Researcher: The target is a winged helix-turn-helix transcriptional regulator from Sphingomonas, possibly just one domain: MILRDAALGIARFDDFRRSLGIAPNILTRRLAALVRDGLLQKRRYSERPPRDEYQLTAAGRDYIPVLQAIAAWGRTHHGEGKLSTLIDSETGRVVDPVVVDRATGRPLSEMALRYERAED

The starting binder is a nanobody, numbered sequentially like the target: QVKLEESGGGLVQAGGSLRLSCAASGSVSRIQRMGWFRQAPGKEREFVADITLAYGYTYYADSVKGRFTIYRDNYKNTVYLQMNSLKPEDTAVYYCNAQDVLRGLDYWGQGTQVTVSS

Backbone model:
Amino acid sequence: MILRDAALGIARFDDFRRSLGIAPNILTRRLAALVRDGLLQKRRYSERPPRDEYQLTAAGRDYIPVLQAIAAWGRTHHGEGKLSTLIDSETGRVVDPVVVDRATGRPLSEMALRYERAED
Amino acid sequence: QVKLEESGGGLVQAGGSLRLSCAASGSVSRIQRMGWFRQAPGKEREFVADITLAYGYTYYADSVKGRFTIYRDNYKNTVYLQMNSLKPEDTAVYYCNAQDVLRGLDYWGQGTQVTVSS
Repeated sequence: MILRDAALGIARFDDFRRSLGIAPNILTRRLAALVRDGLLQKRRYSERPPRDEYQLTAAGRDYIPVLQAIAAWGRTHHGEGKLSTLIDSETGRVVDPVVVDRATGRPLSEMALRYERAED
Repeated sequence: QVKLEESGGGLVQAGGSLRLSCAASGSVSRIQRMGWFRQAPGKEREFVADITLAYGYTYYADSVKGRFTIYRDNYKNTVYLQMNSLKPEDTAVYYCNAQDVLRGLDYWGQGTQVTVSS
């Protein structure tokens, strides 16, 4: 997965291709889509010759925990044993992410919630 | 909260070799990439080489490809730059860089001088 690899420090086309094992034209198209969607941006890392890499944007970095929560949901409900395990690098513990309210830290599943229509 | 300490710079004759070291300390488990940039007097800082710590993938500027090798300690927060076949054009202050990709932060060392005499 491109965004997971980016979060682990992969940024160059050839490194994504090596890690993902996908055809170059498919990788080109997927990277372009992530740039168009504002999750990656091209950045110049060398001037001689000019070379660019794909870095996470602020939006891309904010999306990584969302992907981690989706993966945790998938492990729980579709637990096929092929999904990566999320580990805290400092403690070695397995991490099981949940979605919480930023202001209170409460899991959303424990809150009484309603939706309000957006005004134009 | 990550500190980088470079060492191994010095004066060497053209054709000689040096090995630079960069030791990271502090919140080092947050770092995904480490590498080297250099800056000669009156010039802009330029990329030299880097390595992804998890994957070990390396990348080199064309000007140093085949002469320089970047590698990491298997257990650690230390990256090395082996510089062979040094040329006067390699004379610069070499800076270590470390990236916390998930927080969008770059850390820089203070630099170590490499001088290649003819």

How does it sit?

Modeller: Every structure and binding effect here is computed rather than measured. CDR1 meets target Leu8, Gly9, Glu53, Ser89 and Glu90. CDR2 lies across target Ile10, Arg12, Asp15 and Arg18, while CDR3 reaches target Ala7 and Ile64. The framework rests against target Tyr45, Pro49 and Arg51. Each round is compared with the baseline, the best design so far.

Researcher: Take S29M+V101W. Binder Ser29 touches target Ser89 and hydrogen-bonds to Glu90; binder Val101 rests on target Ala7. Is the prediction stronger, weaker or unchanged?

Modeller: Much weaker, with no reliable pose. Both replacements are larger, so crowding is plausible, but either could be responsible.

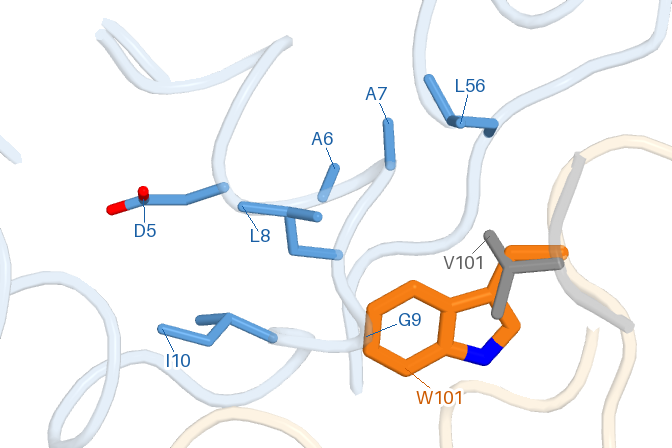
V101W overlaid on the baseline pose near target Ala7 and Leu56, with the old side chain gray, the new one orange and target residues blue. Throughout, dashed lines are the polar contacts of just the one model drawn; a bond that most other predictions lack is treated as absent in the text.

Researcher: In Y55W+Y59W, binder Tyr55 contacts target Leu8 and Ile10 and hydrogen-bonds to Asp5, while binder Tyr59 lies against target Arg12 and Tyr45. Should I expect a boost?

Modeller: No, expect a steep decline. The binding position becomes uncertain; perhaps one or both indoles are too bulky.

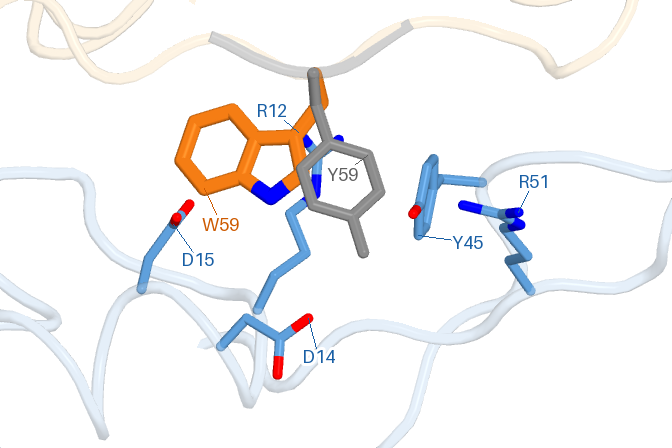
Y59W overlaid on the baseline pose, with target Arg12, Asp15 and Tyr45.

Researcher: Binder Gln32 touches target Leu8, and binder Arg103 grazes target Arg61. Is Q32K+R103Y a stronger or weaker binder?

Modeller: Predicted far weaker, without a settled complex. A charge beside leucine may be unwelcome, though the tyrosine could also be at fault.

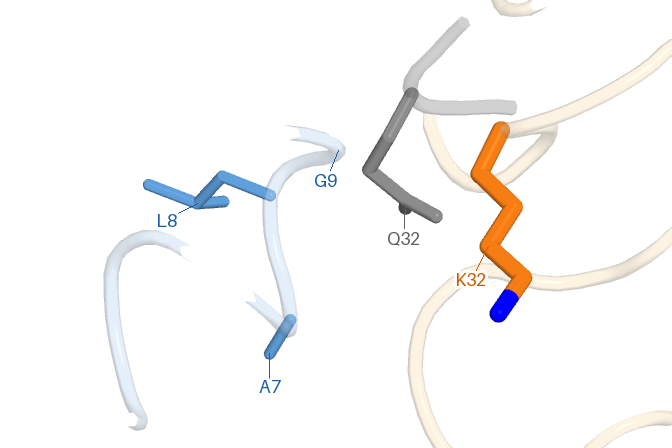
Q32K beside target Ala7, Leu8 and Gly9.

Researcher: Binder Arg33 touches target Gly9 and pairs with Glu53, close to the like-charged Arg12. Binder Gly104 skims target Arg61. Does R33Q+G104D enhance binding?

Modeller: No, predicted binding is greatly diminished, and no dependable pose emerges. Glutamine cannot keep the salt bridge, and replacing glycine may strain CDR3.

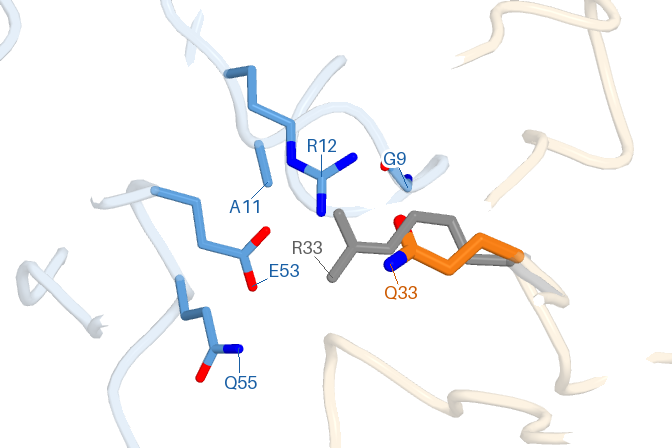
R33Q overlaid on the baseline pose, with target Gly9, Arg12 and Glu53.

Researcher: Binder Tyr57 lies on target Ile10, Asp15 and Arg18. Is Y57F predicted to be better?

Modeller: No, predicted comparable. Phenylalanine keeps those contacts, suggesting that the ring matters more than the hydroxyl.

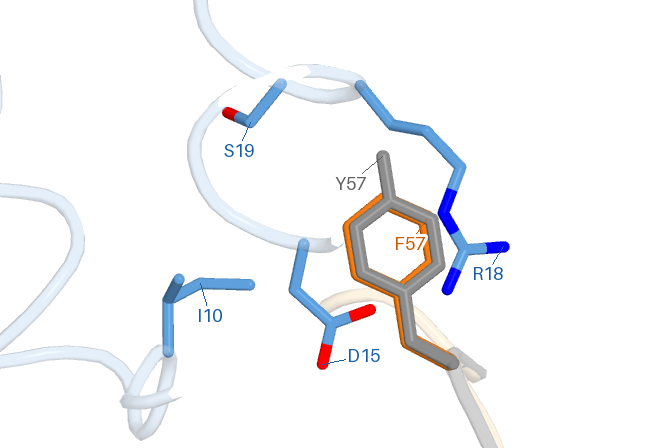
Y57F against target Ile10, Asp15 and Arg18.

Researcher: V101Y replaces the valine on target Ala7. Stronger, weaker or unchanged?

Modeller: Much weaker in the prediction, with no trustworthy placement. Together with the earlier tryptophan variant, this suggests there is too little room for an aromatic ring.

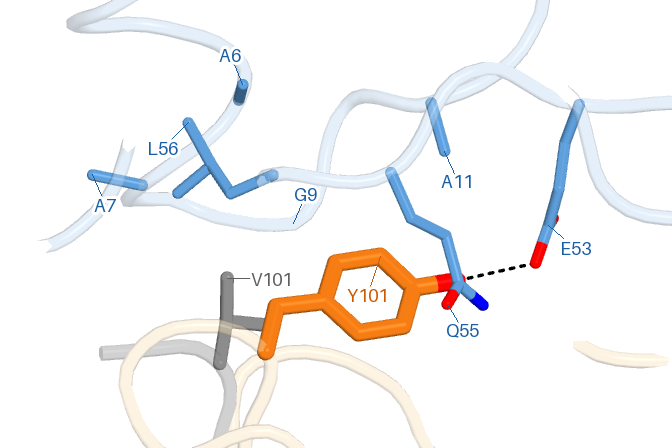
V101Y near target Ala6, Ala7 and Leu56.

Researcher: Y55S+Y59F alters the tyrosines that meet target Asp5, Leu8 and Ile10, and Arg12 and Tyr45, respectively. Is a boost likely?

Modeller: No, expect a sharp drop and an unresolved pose. Serine gives up hydrophobic surface and phenylalanine a hydroxyl; their effects cannot be separated.

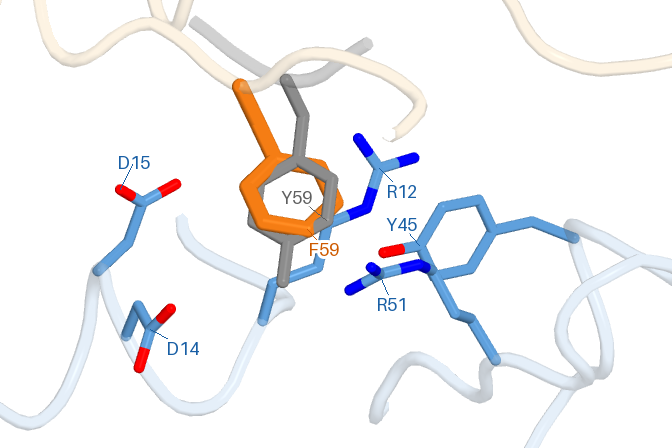
Y59F near target Arg12, Asp15 and Tyr45.

Researcher: Y57W enlarges the ring on target Ile10, Asp15 and Arg18. A stronger binder or a weaker one?

Modeller: A stronger one, as modelled, and it becomes the baseline. The indole also reaches target Ser19, and binder Thr52 now meets target Gly9. That broader coverage probably outweighs the contacts lost between binder Tyr55 and target Asp5, and binder Tyr59 and target Tyr45.

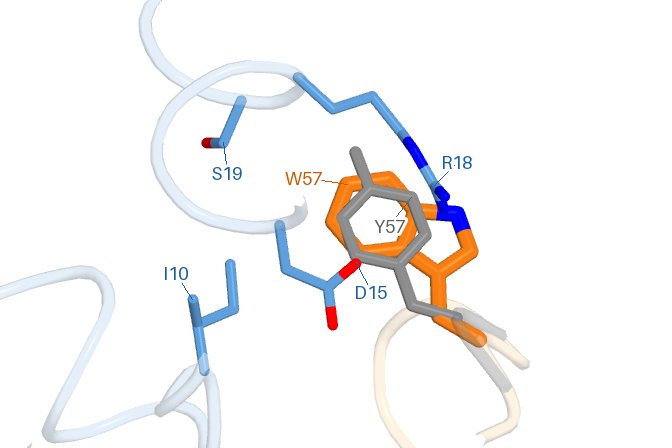
Y57W with target Ile10, Asp15, Arg18 and Ser19.

Researcher: Now T52V+W57F, changing the threonine on target Gly9 and the tryptophan that extends to Ser19. Is binding enhanced?

Modeller: No, predicted binding is essentially unaltered, so the baseline stays. Valine still meets target Gly9, and phenylalanine loses Ser19. Binder Tyr55 regains its hydrogen bond to target Asp5, while binder Tyr59 loses one to target Asp15. These shifts may cancel.

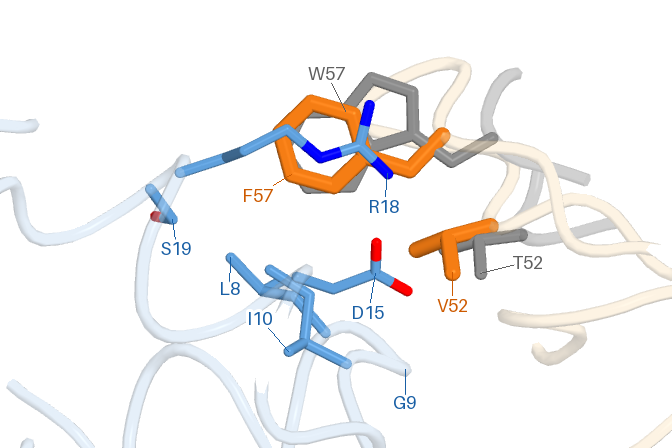
W57F and T52V with target Gly9, Ile10, Arg18 and Ser19.

Researcher: In the baseline, binder Tyr59 touches target Arg12 and hydrogen-bonds to Asp15. Is Y59E predicted better?

Modeller: No, predicted comparable, so it is not kept. Glutamate contacts target Arg12 and Tyr45 and forms a salt bridge with Arg51, which may offset losing Asp15. A ring appears unnecessary here.

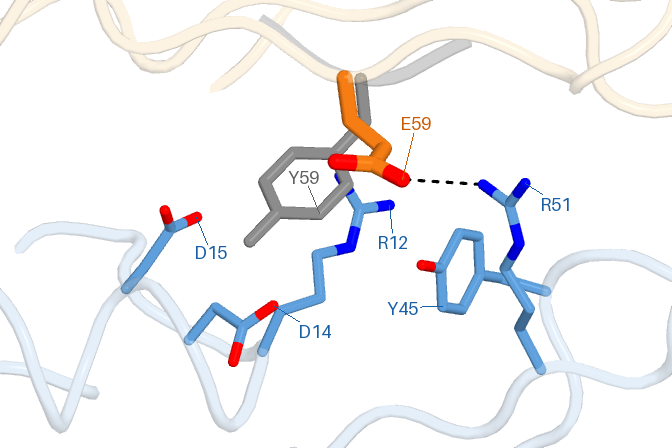
Y59E among target Arg12, Asp15, Tyr45 and Arg51.

Researcher: Binder Arg30 forms a salt bridge with target Glu90, and binder Thr52 touches target Gly9. Is R30Y+T52S stronger, weaker or unchanged?

Modeller: Predicted weaker. Tyrosine rests on target Glu90 without pairing charges, and serine only brushes Leu8 and Ile10. Either loss could explain it.

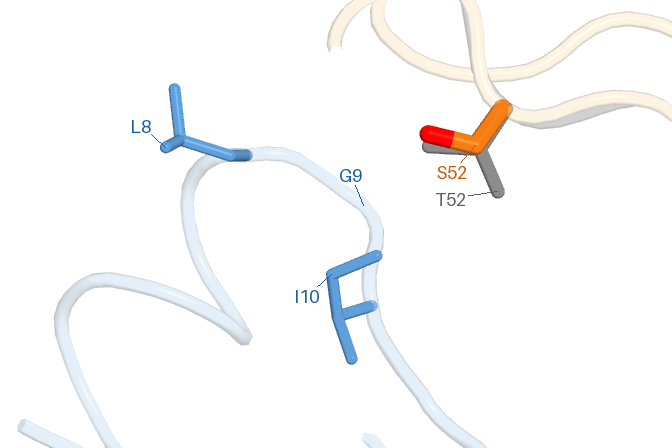
T52S near target Leu8, Gly9 and Ile10.

Researcher: Binder Asp50 pairs with target Arg12 but sits near the like-charged Glu53. Should I expect a boost from D50V?

Modeller: No, expect a large decline. Valine makes no lasting target contact, and binder Phe47 and Thr52 lose contacts with target Tyr45 and Gly9. The salt bridge looks like an anchor for this surface.

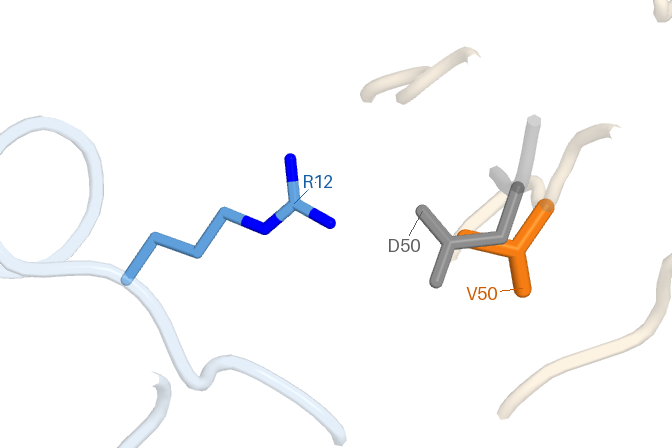
D50V beside target Arg12.

Researcher: Y59W+L102I changes the tyrosine on target Arg12 and Asp15 and the leucine on Ala7 and Ile64. Stronger or weaker?

Modeller: Far weaker by prediction, with no convincing pose. Tryptophan at 59 is suspect again, but isoleucine's different branching could also spoil the fit.

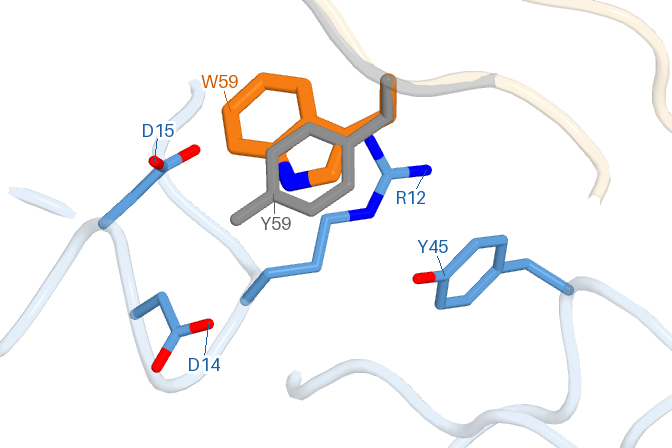
Y59W overlaid on the baseline pose, with target Arg12, Asp14, Asp15 and Tyr45.

Researcher: W57F+Y59N shrinks the ring spanning target Ile10 to Ser19 and replaces the tyrosine on Arg12 and Asp15. Is binding enhanced?

Modeller: Yes, predicted binding is enhanced, and both changes enter the baseline. Asparagine keeps the hydrogen bond to target Asp15, and phenylalanine covers Ile10, Asp15 and Arg18. Binder Tyr55 recovers target Asp5, although binder Arg33 and Thr52 ease off target Gly9. The smaller pair may let CDR2 seat better.

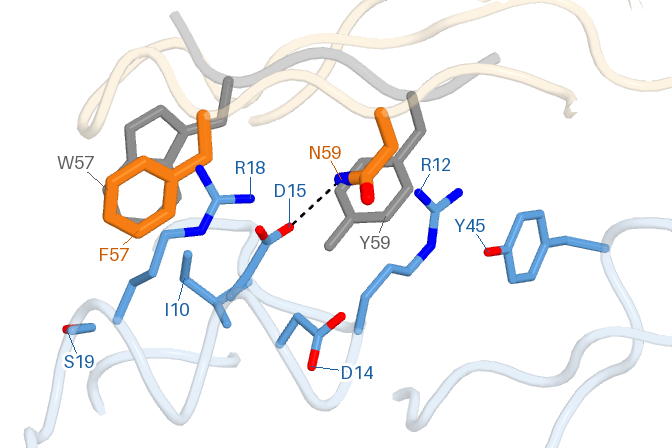
W57F and Y59N with target Ile10, Arg12, Asp15 and Arg18.

Researcher: D50Y+R103G replaces the aspartate paired with target Arg12 and the arginine grazing Arg61. Is it predicted better?

Modeller: No, predicted much worse. Tyrosine lies against target Arg12 and hydrogen-bonds to it, while glycine remains peripheral. As with valine at 50, the missing negative charge is the likely cause, though the glycine may contribute.

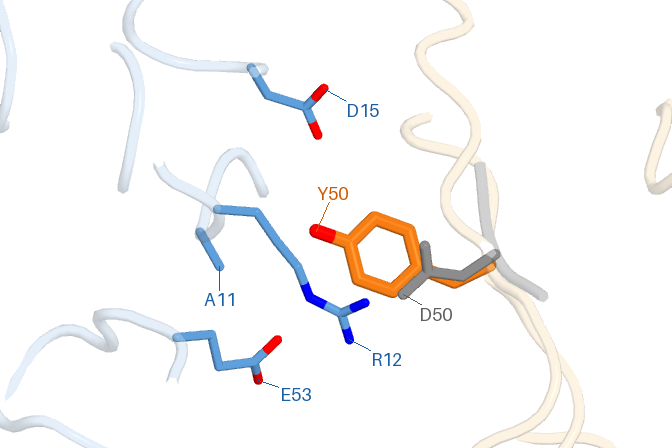
D50Y with target Arg12, Asp15 and Glu53.

Researcher: Y55V+V101I changes the tyrosine on target Asp5, Leu8 and Ile10 and the valine on Ala7. Stronger, weaker or unchanged?

Modeller: No real change is predicted, and the baseline stands. Val55 retains only target Ile10, Ile101 keeps target Ala7, and binder Thr52 returns to target Gly9. Hydrophobic contact may suffice at 55, and modest growth seems tolerable at 101.

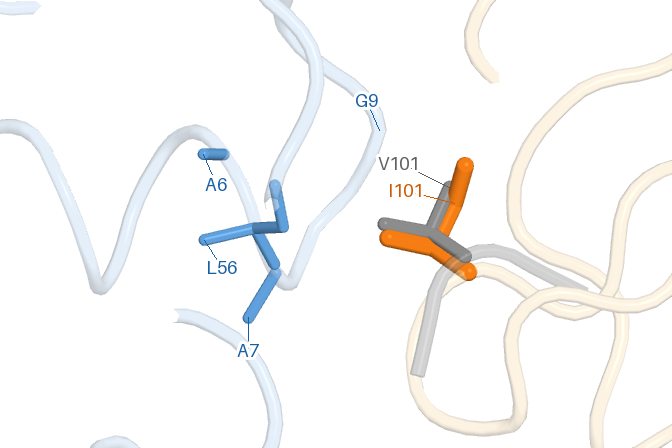
V101I near target Ala6, Ala7 and Leu56.

Researcher: Binder Asn59 hydrogen-bonds to target Asp15. Should I expect N59R to boost binding?

Modeller: No, expect a major decline. Arginine touches target Arg12 and Tyr45 and pairs with Glu53, but binder Asp50 loses its salt bridge to target Arg12. The added positive charge probably disrupts that anchor.

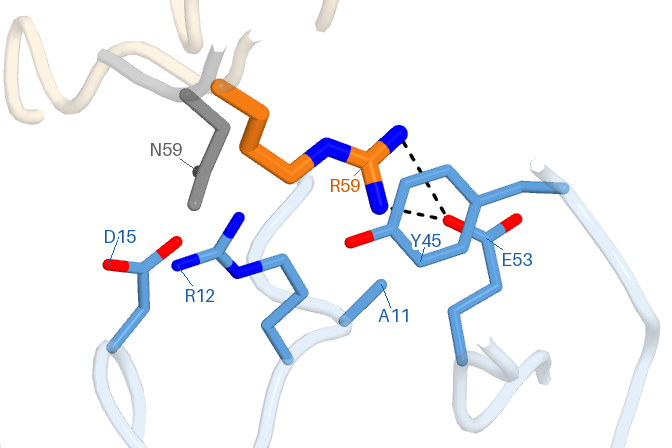
N59R among target Arg12, Asp15, Tyr45 and Glu53.

Researcher: Binder Thr52 only skims target Gly9 and Ile10, and binder Gln99 has no consistent target contact. Is T52V+Q99K stronger or weaker?

Modeller: Predicted stronger, and both changes are kept. Valine settles onto target Gly9 and Ile10, and binder Gln32 also reaches target Gly9. Swapping a hydroxyl for a methyl plausibly suits this nonpolar patch. Lysine makes no lasting contact, so the contacts leave its role unexplained, and neither change can take sole credit.

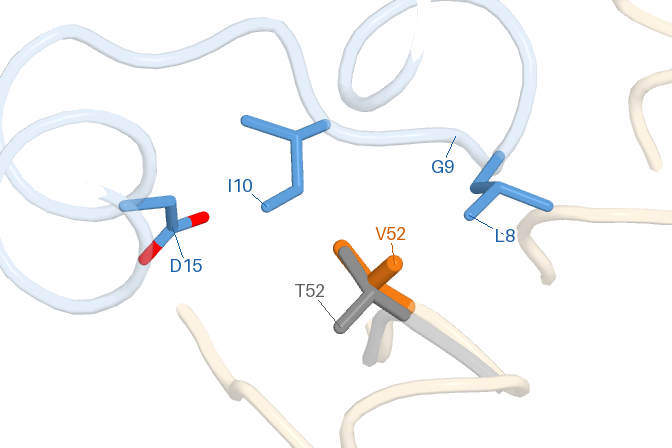
T52V with target Leu8, Gly9 and Ile10.

Researcher: Which design is best overall?

Modeller: The one carrying T52V+Y57F+Y59N+Q99K, which has a confidently modelled interface and is predicted to bind far better than the start: QVKLEESGGGLVQAGGSLRLSCAASGSVSRIQRMGWFRQAPGKEREFVADIVLAYGFTNYADSVKGRFTIYRDNYKNTVYLQMNSLKPEDTAVYYCNAKDVLRGLDYWGQGTQVTVSS

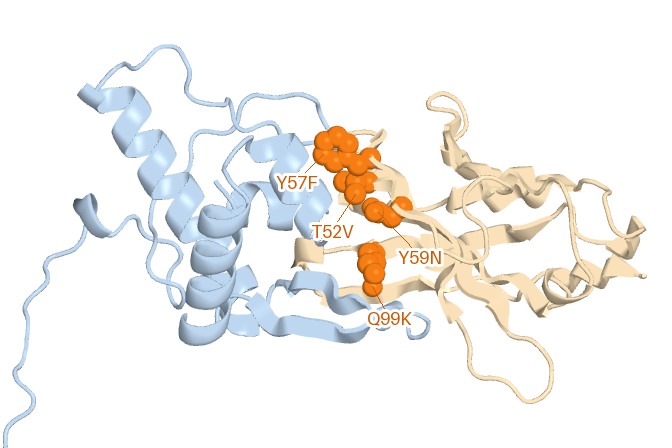
The final complex, with the target pale blue, the binder pale orange and the side chains that differ from the start as orange spheres.

Researcher: What does this target want from a binder?

Modeller: The predictions favor close-fitting hydrophobic side chains over the target's Ala7 to Ile10 stretch: binder Val52, tyrosine or possibly valine at 55, valine or isoleucine at 101, and Leu102. Binder position 57 suits an aromatic ring across target Ile10, Asp15 and Arg18, with phenylalanine doing well alongside the small, polar Asn59.

Among charges, the clearest preference is binder Asp50 opposite target Arg12. Binder Arg33 with target Glu53, and binder Arg30 with target Glu90, also look worth keeping, though each was changed only as part of a pair.

The predictions argue against losing the acid at binder position 50, putting arginine at 59 or placing an aromatic ring at 101 and, less certainly, against tryptophan at 59.